The target is a bacterial protein known as Cytoplasmic protein.

Target sequence: MVVGVMELHFALIDNDSLKQKRSVVKRIVHRCRNNFNVSVAEVEDQDFTDRATIGVVAVGNDARYIGGLLDKLEGFVDRLALAELLDAPKTIERY

Starting antibody Fv, numbered sequentially along each chain: VH: EVQLVESGGGVVQPGRSLRLSCAASEFPISSHSMHWVRQAPGKGLEWVALIERRTGLTYYADSVKGRFTISRDNSKNTLYLQMNSLRAEDTAVYYCARQPTPGSGLGWGMDVWGQGTTVTVSS VL: EIVMTQSPAFMSATPGDKVNISCKASQDVGGLLNWYQQKPGEAAIFIIQEVSIRVPGISPRFSGSGYGTDFTLTINNIESEDAAYYFCLQVLVDKYTFGGGTKVEIK

Co-folded model of the target and the binder:
Amino acid sequence: MVVGVMELHFALIDNDSLKQKRSVVKRIVHRCRNNFNVSVAEVEDQDFTDRATIGVVAVGNDARYIGGLLDKLEGFVDRLALAELLDAPKTIERY
Amino acid sequence: EVQLVESGGGVVQPGRSLRLSCAASEFPISSHSMHWVRQAPGKGLEWVALIERRTGLTYYADSVKGRFTISRDNSKNTLYLQMNSLRAEDTAVYYCARQPTPGSGLGWGMDVWGQGTTVTVSS
Amino acid sequence: EIVMTQSPAFMSATPGDKVNISCKASQDVGGLLNWYQQKPGEAAIFIIQEVSIRVPGISPRFSGSGYGTDFTLTINNIESEDAAYYFCLQVLVDKYTFGGGTKVEIK
């Protein structure tokens, strides 16, 4: 069993509204969930207006496939341009 | 002003190759994901290729996969489309387009387009 | 491959009219649909993202609706400057597919 974990770290430059931040995060999460076979949610920074941390988890049987899926998801959220993607650290482990 | 200018179009015979160029002005080409889109005479738009700014991953329409290669040279601020094994159905105006500035709030769009360069594949 | 079918292919309108342009997907694309305007002799411009979200600077006369497979672009109070080709674009992770386009002329 292979498990891939990725954290998406976003900046929302010049945003001071929690309502607007939540709307942006919701759009990102829904787009990821609908286009990738992953579990995805906001995992940290819930009370900050100017940043968000979204966690992504994938399970499969092939580390190369899981790594490729996470790479595609990273590029996908970056192309959304809804918020600035600062970093996307990944860990892939066999269990 | 932010601009994209395509060049390298022309008339070529089937089976030949062309390389299109797209020069970017007033922004670094490395800062944006970039597309090629084409429009055959009297027809609609057809997406051709994408290169991602962050990952460097490339994607192609099925109609061109294996024949066309999208690339960029950041030192020349230029996007390229290498078109090999050209066919009559590749005849079109070819546009380059960029995705919006990261963090702008615009989604999966192509916010700046070039004027296009014409490729004619005949006889 | 997803096929995007637009209708009508051509229409003529009078200034002040309300115009509706249909875009239908061969598969459920959810809300991943954009709209573009291309005036004669010009490159396309981005007008609506994700079904209904207007691009900044685009006139509020433009609006979009739909979900899944059936989508509509609406132009209220159409003006002579709106004469153009209109295209829907389906956006997926590794594939972008345009509709066939709708040519709008103004009388």

All structures and binding effects described here are computed estimates that only experiments could confirm.

Introducing VH L57N is predicted to lower binding to the target. In the starting design, this CDR-H2 leucine rests against target D71 and K72, whereas asparagine makes no lasting contact. Even charged residues have nonpolar carbons, and leucine probably covers them better than a polar amide does. VL V93 and VL D94 pick up contacts with target K72, the latter a salt bridge, but these apparently do not compensate. The leucine stays.

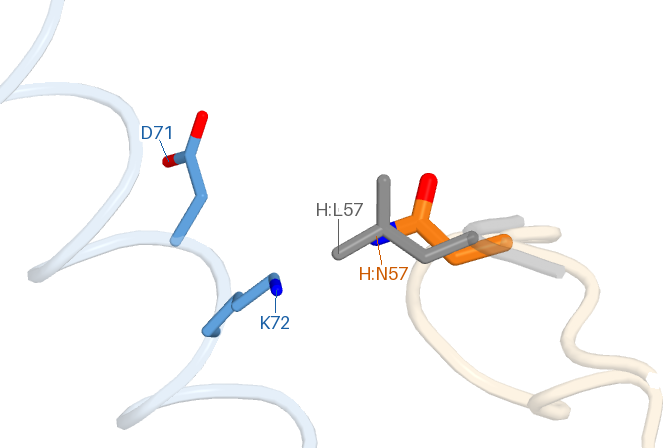
VH L57N beside target D71 and K72, with the old side chain in gray, the new one in orange and target residues in blue. The close-ups each come from a single predicted structure, whose polar contacts are dashed; some don't hold up in repeat predictions, and the text doesn't count them.

Consider VH L50V, which greatly worsens predicted binding relative to the starting design. The CDR-H2 leucine lies against target R79, and valine, a carbon shorter, no longer reaches it. VH S33 and VH E52 also stop packing against that arginine. This suggests that the leucine helps seat R79 among several binder side chains, so a small trim has wide effects. The change is dropped.

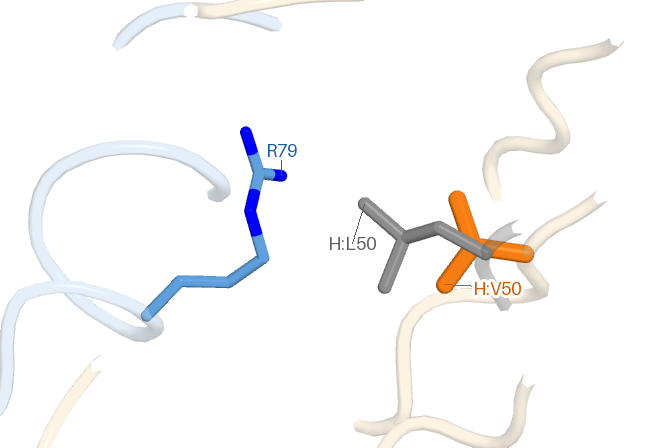
VH L50V beside target R79.

The VH W108S + VL L32F variant is built from the starting design and is predicted to be the weaker binder. The CDR-H3 tryptophan spreads across target R31, F76, R79 and L80, while serine only grazes R79, L80 and A81. In CDR-L1, phenylalanine keeps the leucine's contact with target R31 and adds L80 and L82. Elsewhere, VH S33 loses target R79, and VL V93 loses target N35 and F36. Removing the large ring is a plausible cause, but the two changes cannot be judged separately. Neither is kept.

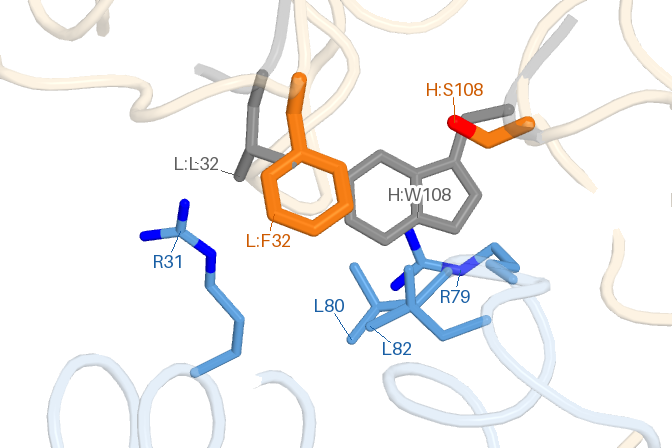
VH W108S + VL L32F near target R31, R79, L80 and L82, with the old binder overlaid on the new pose.

In the calculations, VH L50E appears to compromise binding severely. The variant has no reliable docked structure, so its contacts cannot be read. Glutamate might seem a natural partner for target R79, but VH E52 already pairs with that charge. Together with the valine result, this suggests that the position needs leucine's nonpolar reach, and the leucine is retained.

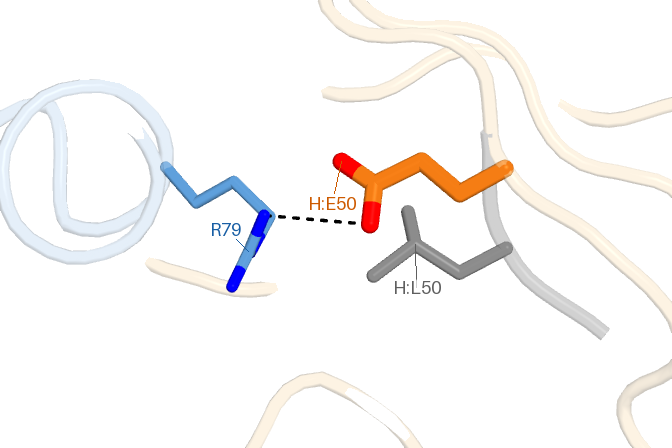
VH L50E with target R79.

As modelled, VH L106Y renders the binder no more or less sticky toward the target. This CDR-H3 leucine only brushes target L80, A81 and L82, and tyrosine only brushes A81. A larger side chain seems to offer little where neither residue engages the surface closely. The starting design remains the best design so far.

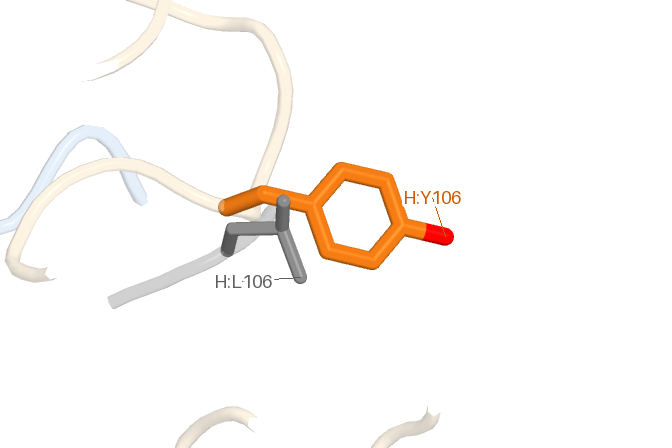
VH L106Y, with no target residue near enough to be drawn.

Introducing VH L50V + VL Q49E is expected to lower binding sharply. VL Q49 is a framework residue with no persistent target contact, and the variant cannot be placed on the target with confidence. Valine at VH 50 is already very costly alone, so lost packing against target R79 could account for the result. The effect of the glutamate remains unknown, and both changes are discarded.

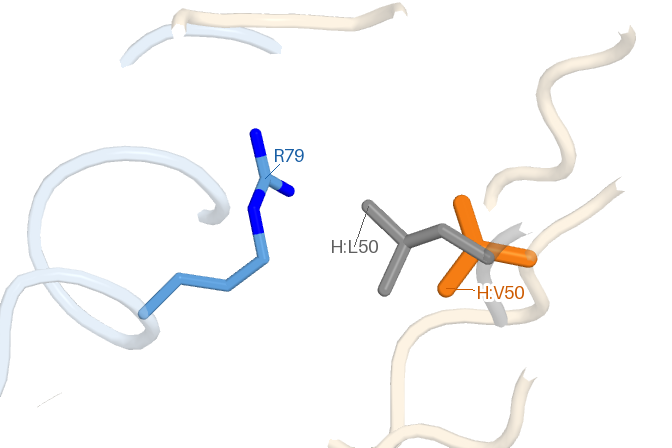
The VH L50V change of this pair, with target R79.

Consider VH E52D, which leaves predicted binding about where it is. The CDR-H2 glutamate presses against target G75 and R79 and forms a salt bridge with R79. The shorter aspartate keeps the bridge, but gives up the packing and sits near the like charge of target D78. Meanwhile, VL G30 gains a backbone hydrogen bond to target R31. The preserved charge pair may be what matters most, or the gains and losses may cancel. The glutamate stays.

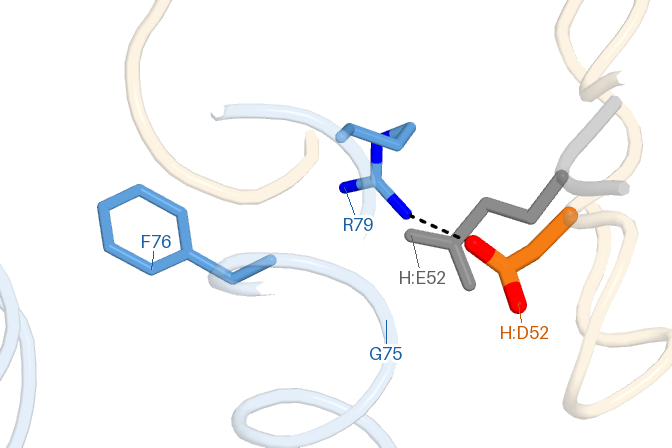
VH E52D near target G75, F76 and R79.

The VH T55Y variant, also made from the starting design, is by far the weaker binder in the prediction. The small CDR-H2 threonine fits against target E74, and with tyrosine there is no trustworthy arrangement of the complex. A bulky ring may not fit so close to the target helix, although there are no new contacts to confirm this. The threonine is retained.

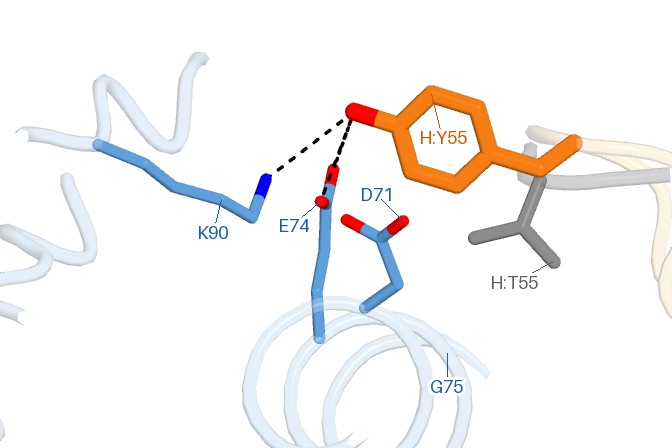
VH T55Y with target D71, E74, G75 and K90.

By computation, VL Y96S appears to be neutral. The CDR-L3 tyrosine forms a hydrogen bond with target R79, while serine has no stable contact. A backbone hydrogen bond from VL G30 to target R31 again appears. Either the tyrosine's bond contributes little or the new one offsets it, so losing a contact with R79 is not always costly. The change is not adopted.

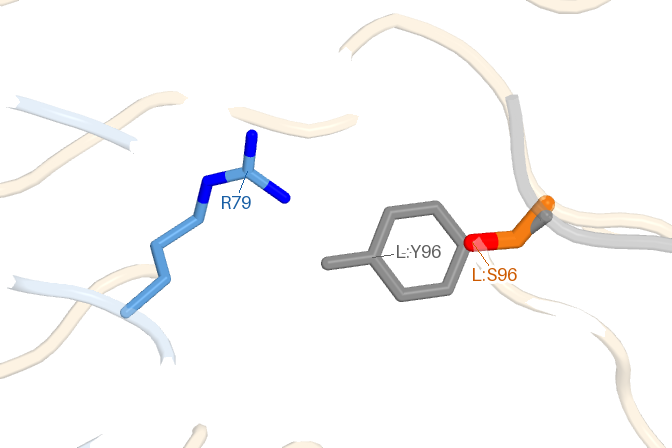
VL Y96S beside target R79.

In the model, VL L92N makes the binder stickier toward the target than the starting design. The CDR-L3 leucine lightly touches target N35 and R79, and asparagine lightly touches these and F76. Such similar contacts do not explain the gain, though a polar amide may suit this edge of the interface better than a little-used hydrophobic group. This variant becomes the best design so far.

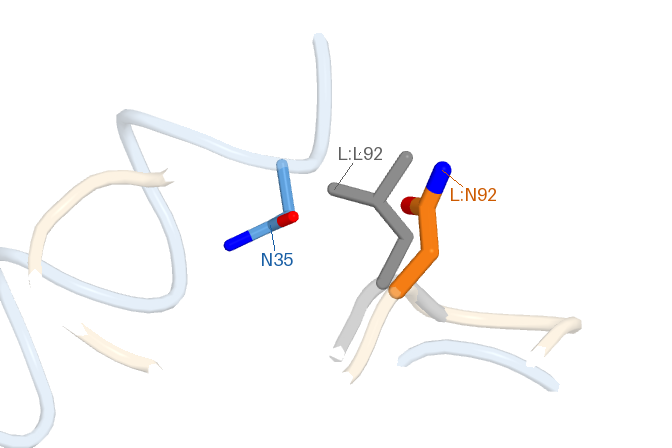
VL L92N beside target N35.

Introducing VL G30E on top of VL L92N is predicted to raise binding further. In the best design so far, this CDR-L1 glycine has no consistent contact with the target. Glutamate forms a salt bridge with target R31, and it both hydrogen bonds to and lies against target N34. The gain probably comes from placing an acidic side chain within reach of a basic, polar stretch of helix. Both changes are carried forward.

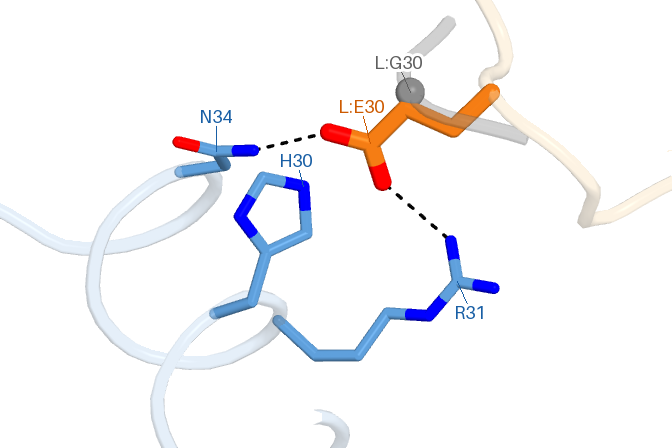
VL G30E near target H30, R31 and N34.

Consider VH W108Y, which tends to leave computed binding alone. In the best design so far, the tryptophan's packing partner is target L80. Tyrosine keeps that contact and adds target R79, while VH P102 settles against target A83. Another aromatic ring thus seems able to do the job, which fits with, but does not prove, a cost for the earlier serine. With no clear gain, the tryptophan stays.

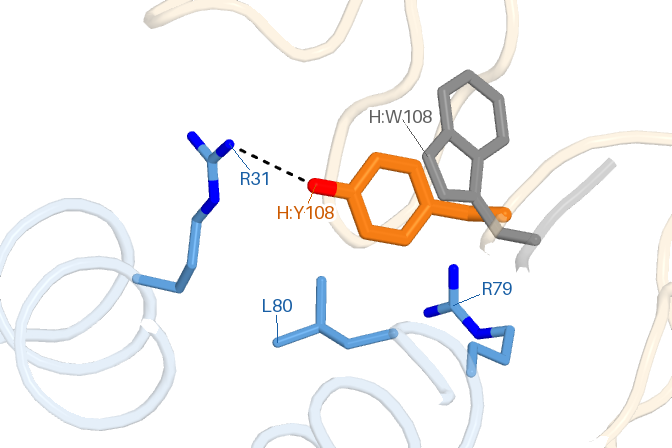
VH W108Y near target R31, R79 and L80.

The VH L50V + VH Y59L variant is built from the best design so far and is modelled as a much weaker binder. Valine again loses touch with target R79. At VH 59, also in CDR-H2, tyrosine skims target K72 and R79, and leucine skims only R79. VH R54 stops packing against target E74, and new packing by VL L32 on target L80 and VL Y96 on target R79 does not rescue the variant. The valine is the likely culprit given its effect alone, though VH Y59L may contribute. Neither is kept.

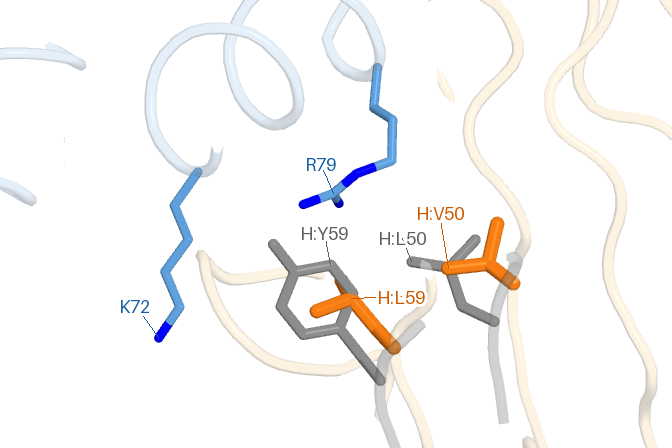
VH L50V + VH Y59L near target K72 and R79.

According to the prediction, VH G103R + VL G31D appears to boost binding over the best design so far. In CDR-H3, a glycine that has no regular contact in that design becomes an arginine lying against target I13. In CDR-L1, a glycine that hardly meets target R31 becomes an aspartate that forms a salt bridge with it. VH R53 also gains a salt bridge to target E84 and VH P102 meets target A83, while VL E30 loses its packing against target N34. Added surface contact and better charge matching could both help, and neither change can be credited alone. Both join the best design so far.

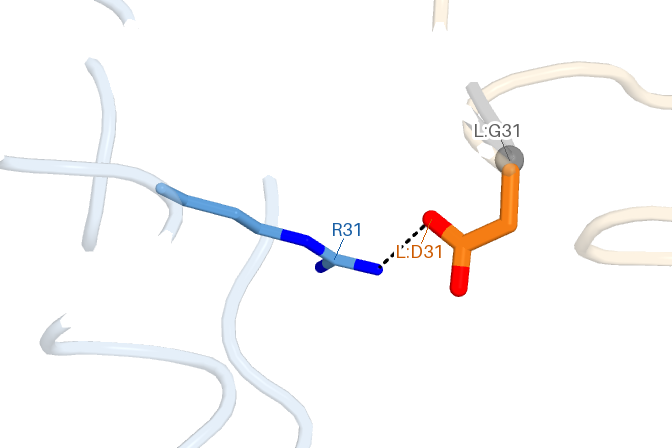
The VL G31D change of this pair, beside target R31.

As computed, VH R54L leaves this updated binder about as sticky as before. The CDR-H2 arginine lies along target E74, D78 and L85, with a salt bridge to E74 and a hydrogen bond to the L85 backbone. Leucine keeps only the packing against D78 and L85. Covering that patch may therefore matter more than the polar links, whose benefit can be offset by the cost of shedding water. The arginine stays.

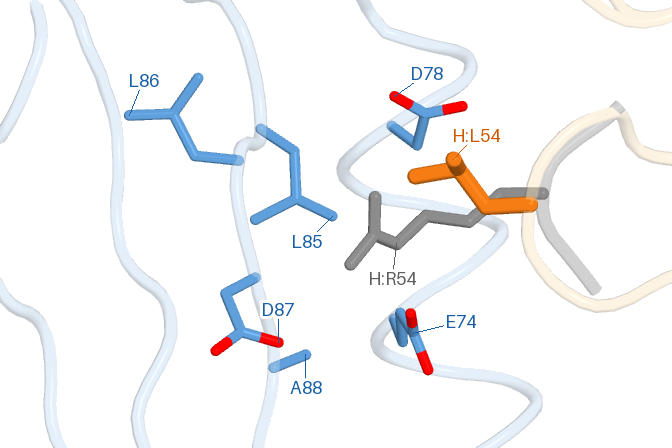
VH R54L near target E74, D78 and L85 through A88.

Introducing VH R53F is expected to lower binding relative to the best design so far. This CDR-H2 arginine forms salt bridges with target D78 and E84, whereas phenylalanine simply rests against D78. Other arginines adjust: VH R54 switches its salt bridge from target E74 to D78, and VH R103 pairs with target E84. That these substitutes fall short suggests that a positive charge is particularly well placed at VH 53. The change is rejected.

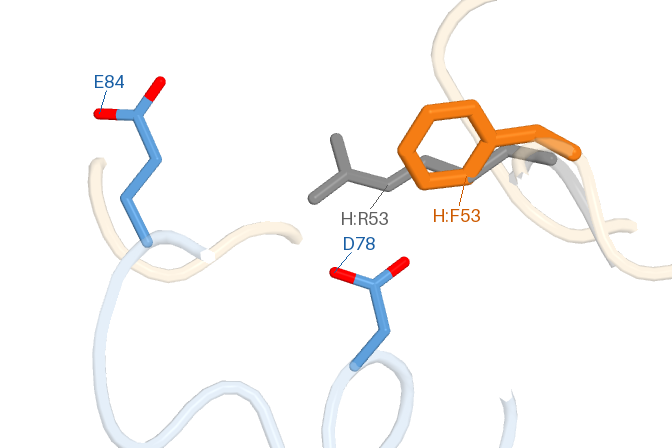
VH R53F near target D78 and E84.

The best design overall carries VH G103R + VL G30E + VL G31D + VL L92N. It is predicted to bind far better than the starting design, and its interface is modelled with confidence.

Final sequence: VH: EVQLVESGGGVVQPGRSLRLSCAASEFPISSHSMHWVRQAPGKGLEWVALIERRTGLTYYADSVKGRFTISRDNSKNTLYLQMNSLRAEDTAVYYCARQPTPRSGLGWGMDVWGQGTTVTVSS VL: EIVMTQSPAFMSATPGDKVNISCKASQDVEDLLNWYQQKPGEAAIFIIQEVSIRVPGISPRFSGSGYGTDFTLTINNIESEDAAYYFCLQVNVDKYTFGGGTKVEIK

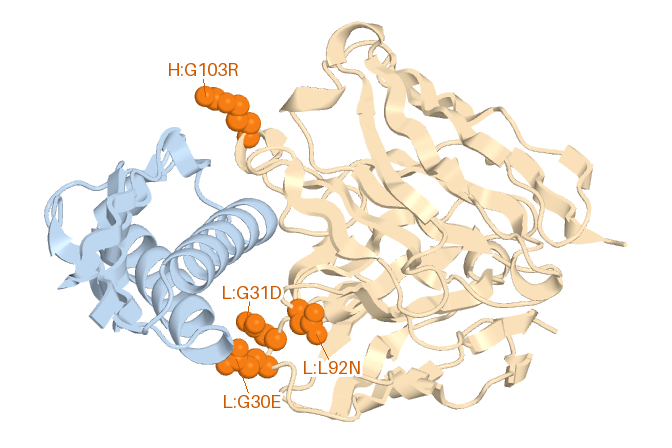
The whole final complex, with the target in pale blue, the binder in pale orange and the side chains that differ from the start as orange spheres.

The predictions favor a binder that surrounds target R79. VH L50 supplies nonpolar packing, VH E52 supplies a negative charge that aspartate can also provide, and VH Q99 bonds to the arginine's backbone. VL V93 adds a backbone hydrogen bond while covering target N35, F36 and F76. Nearby, an aromatic ring at VH 108, either tryptophan or tyrosine, suits target L80.

Around this center, they favor complementary charge. Acidic VL D31 and VL E50 pair with target R31, VL E50 also pairs with target R27, and VL E30 ends up hydrogen bonded to target H30 and N34. On the target's acidic side, D78 and E84 prefer arginine at VH 53, while VH 54 accepts either arginine or leucine for packing. The favored design also has a small threonine at VH 55, leucine at VH 57, asparagine at VL 92 and arginine at VH 103, the last assessed only together with VL D31. The changes to avoid, on these predictions, are shortening VH L50 or making it acidic, placing a bulky ring at VH 55, trading VH L57 for a small polar residue, and exchanging the charge at VH 53 for a nonpolar ring.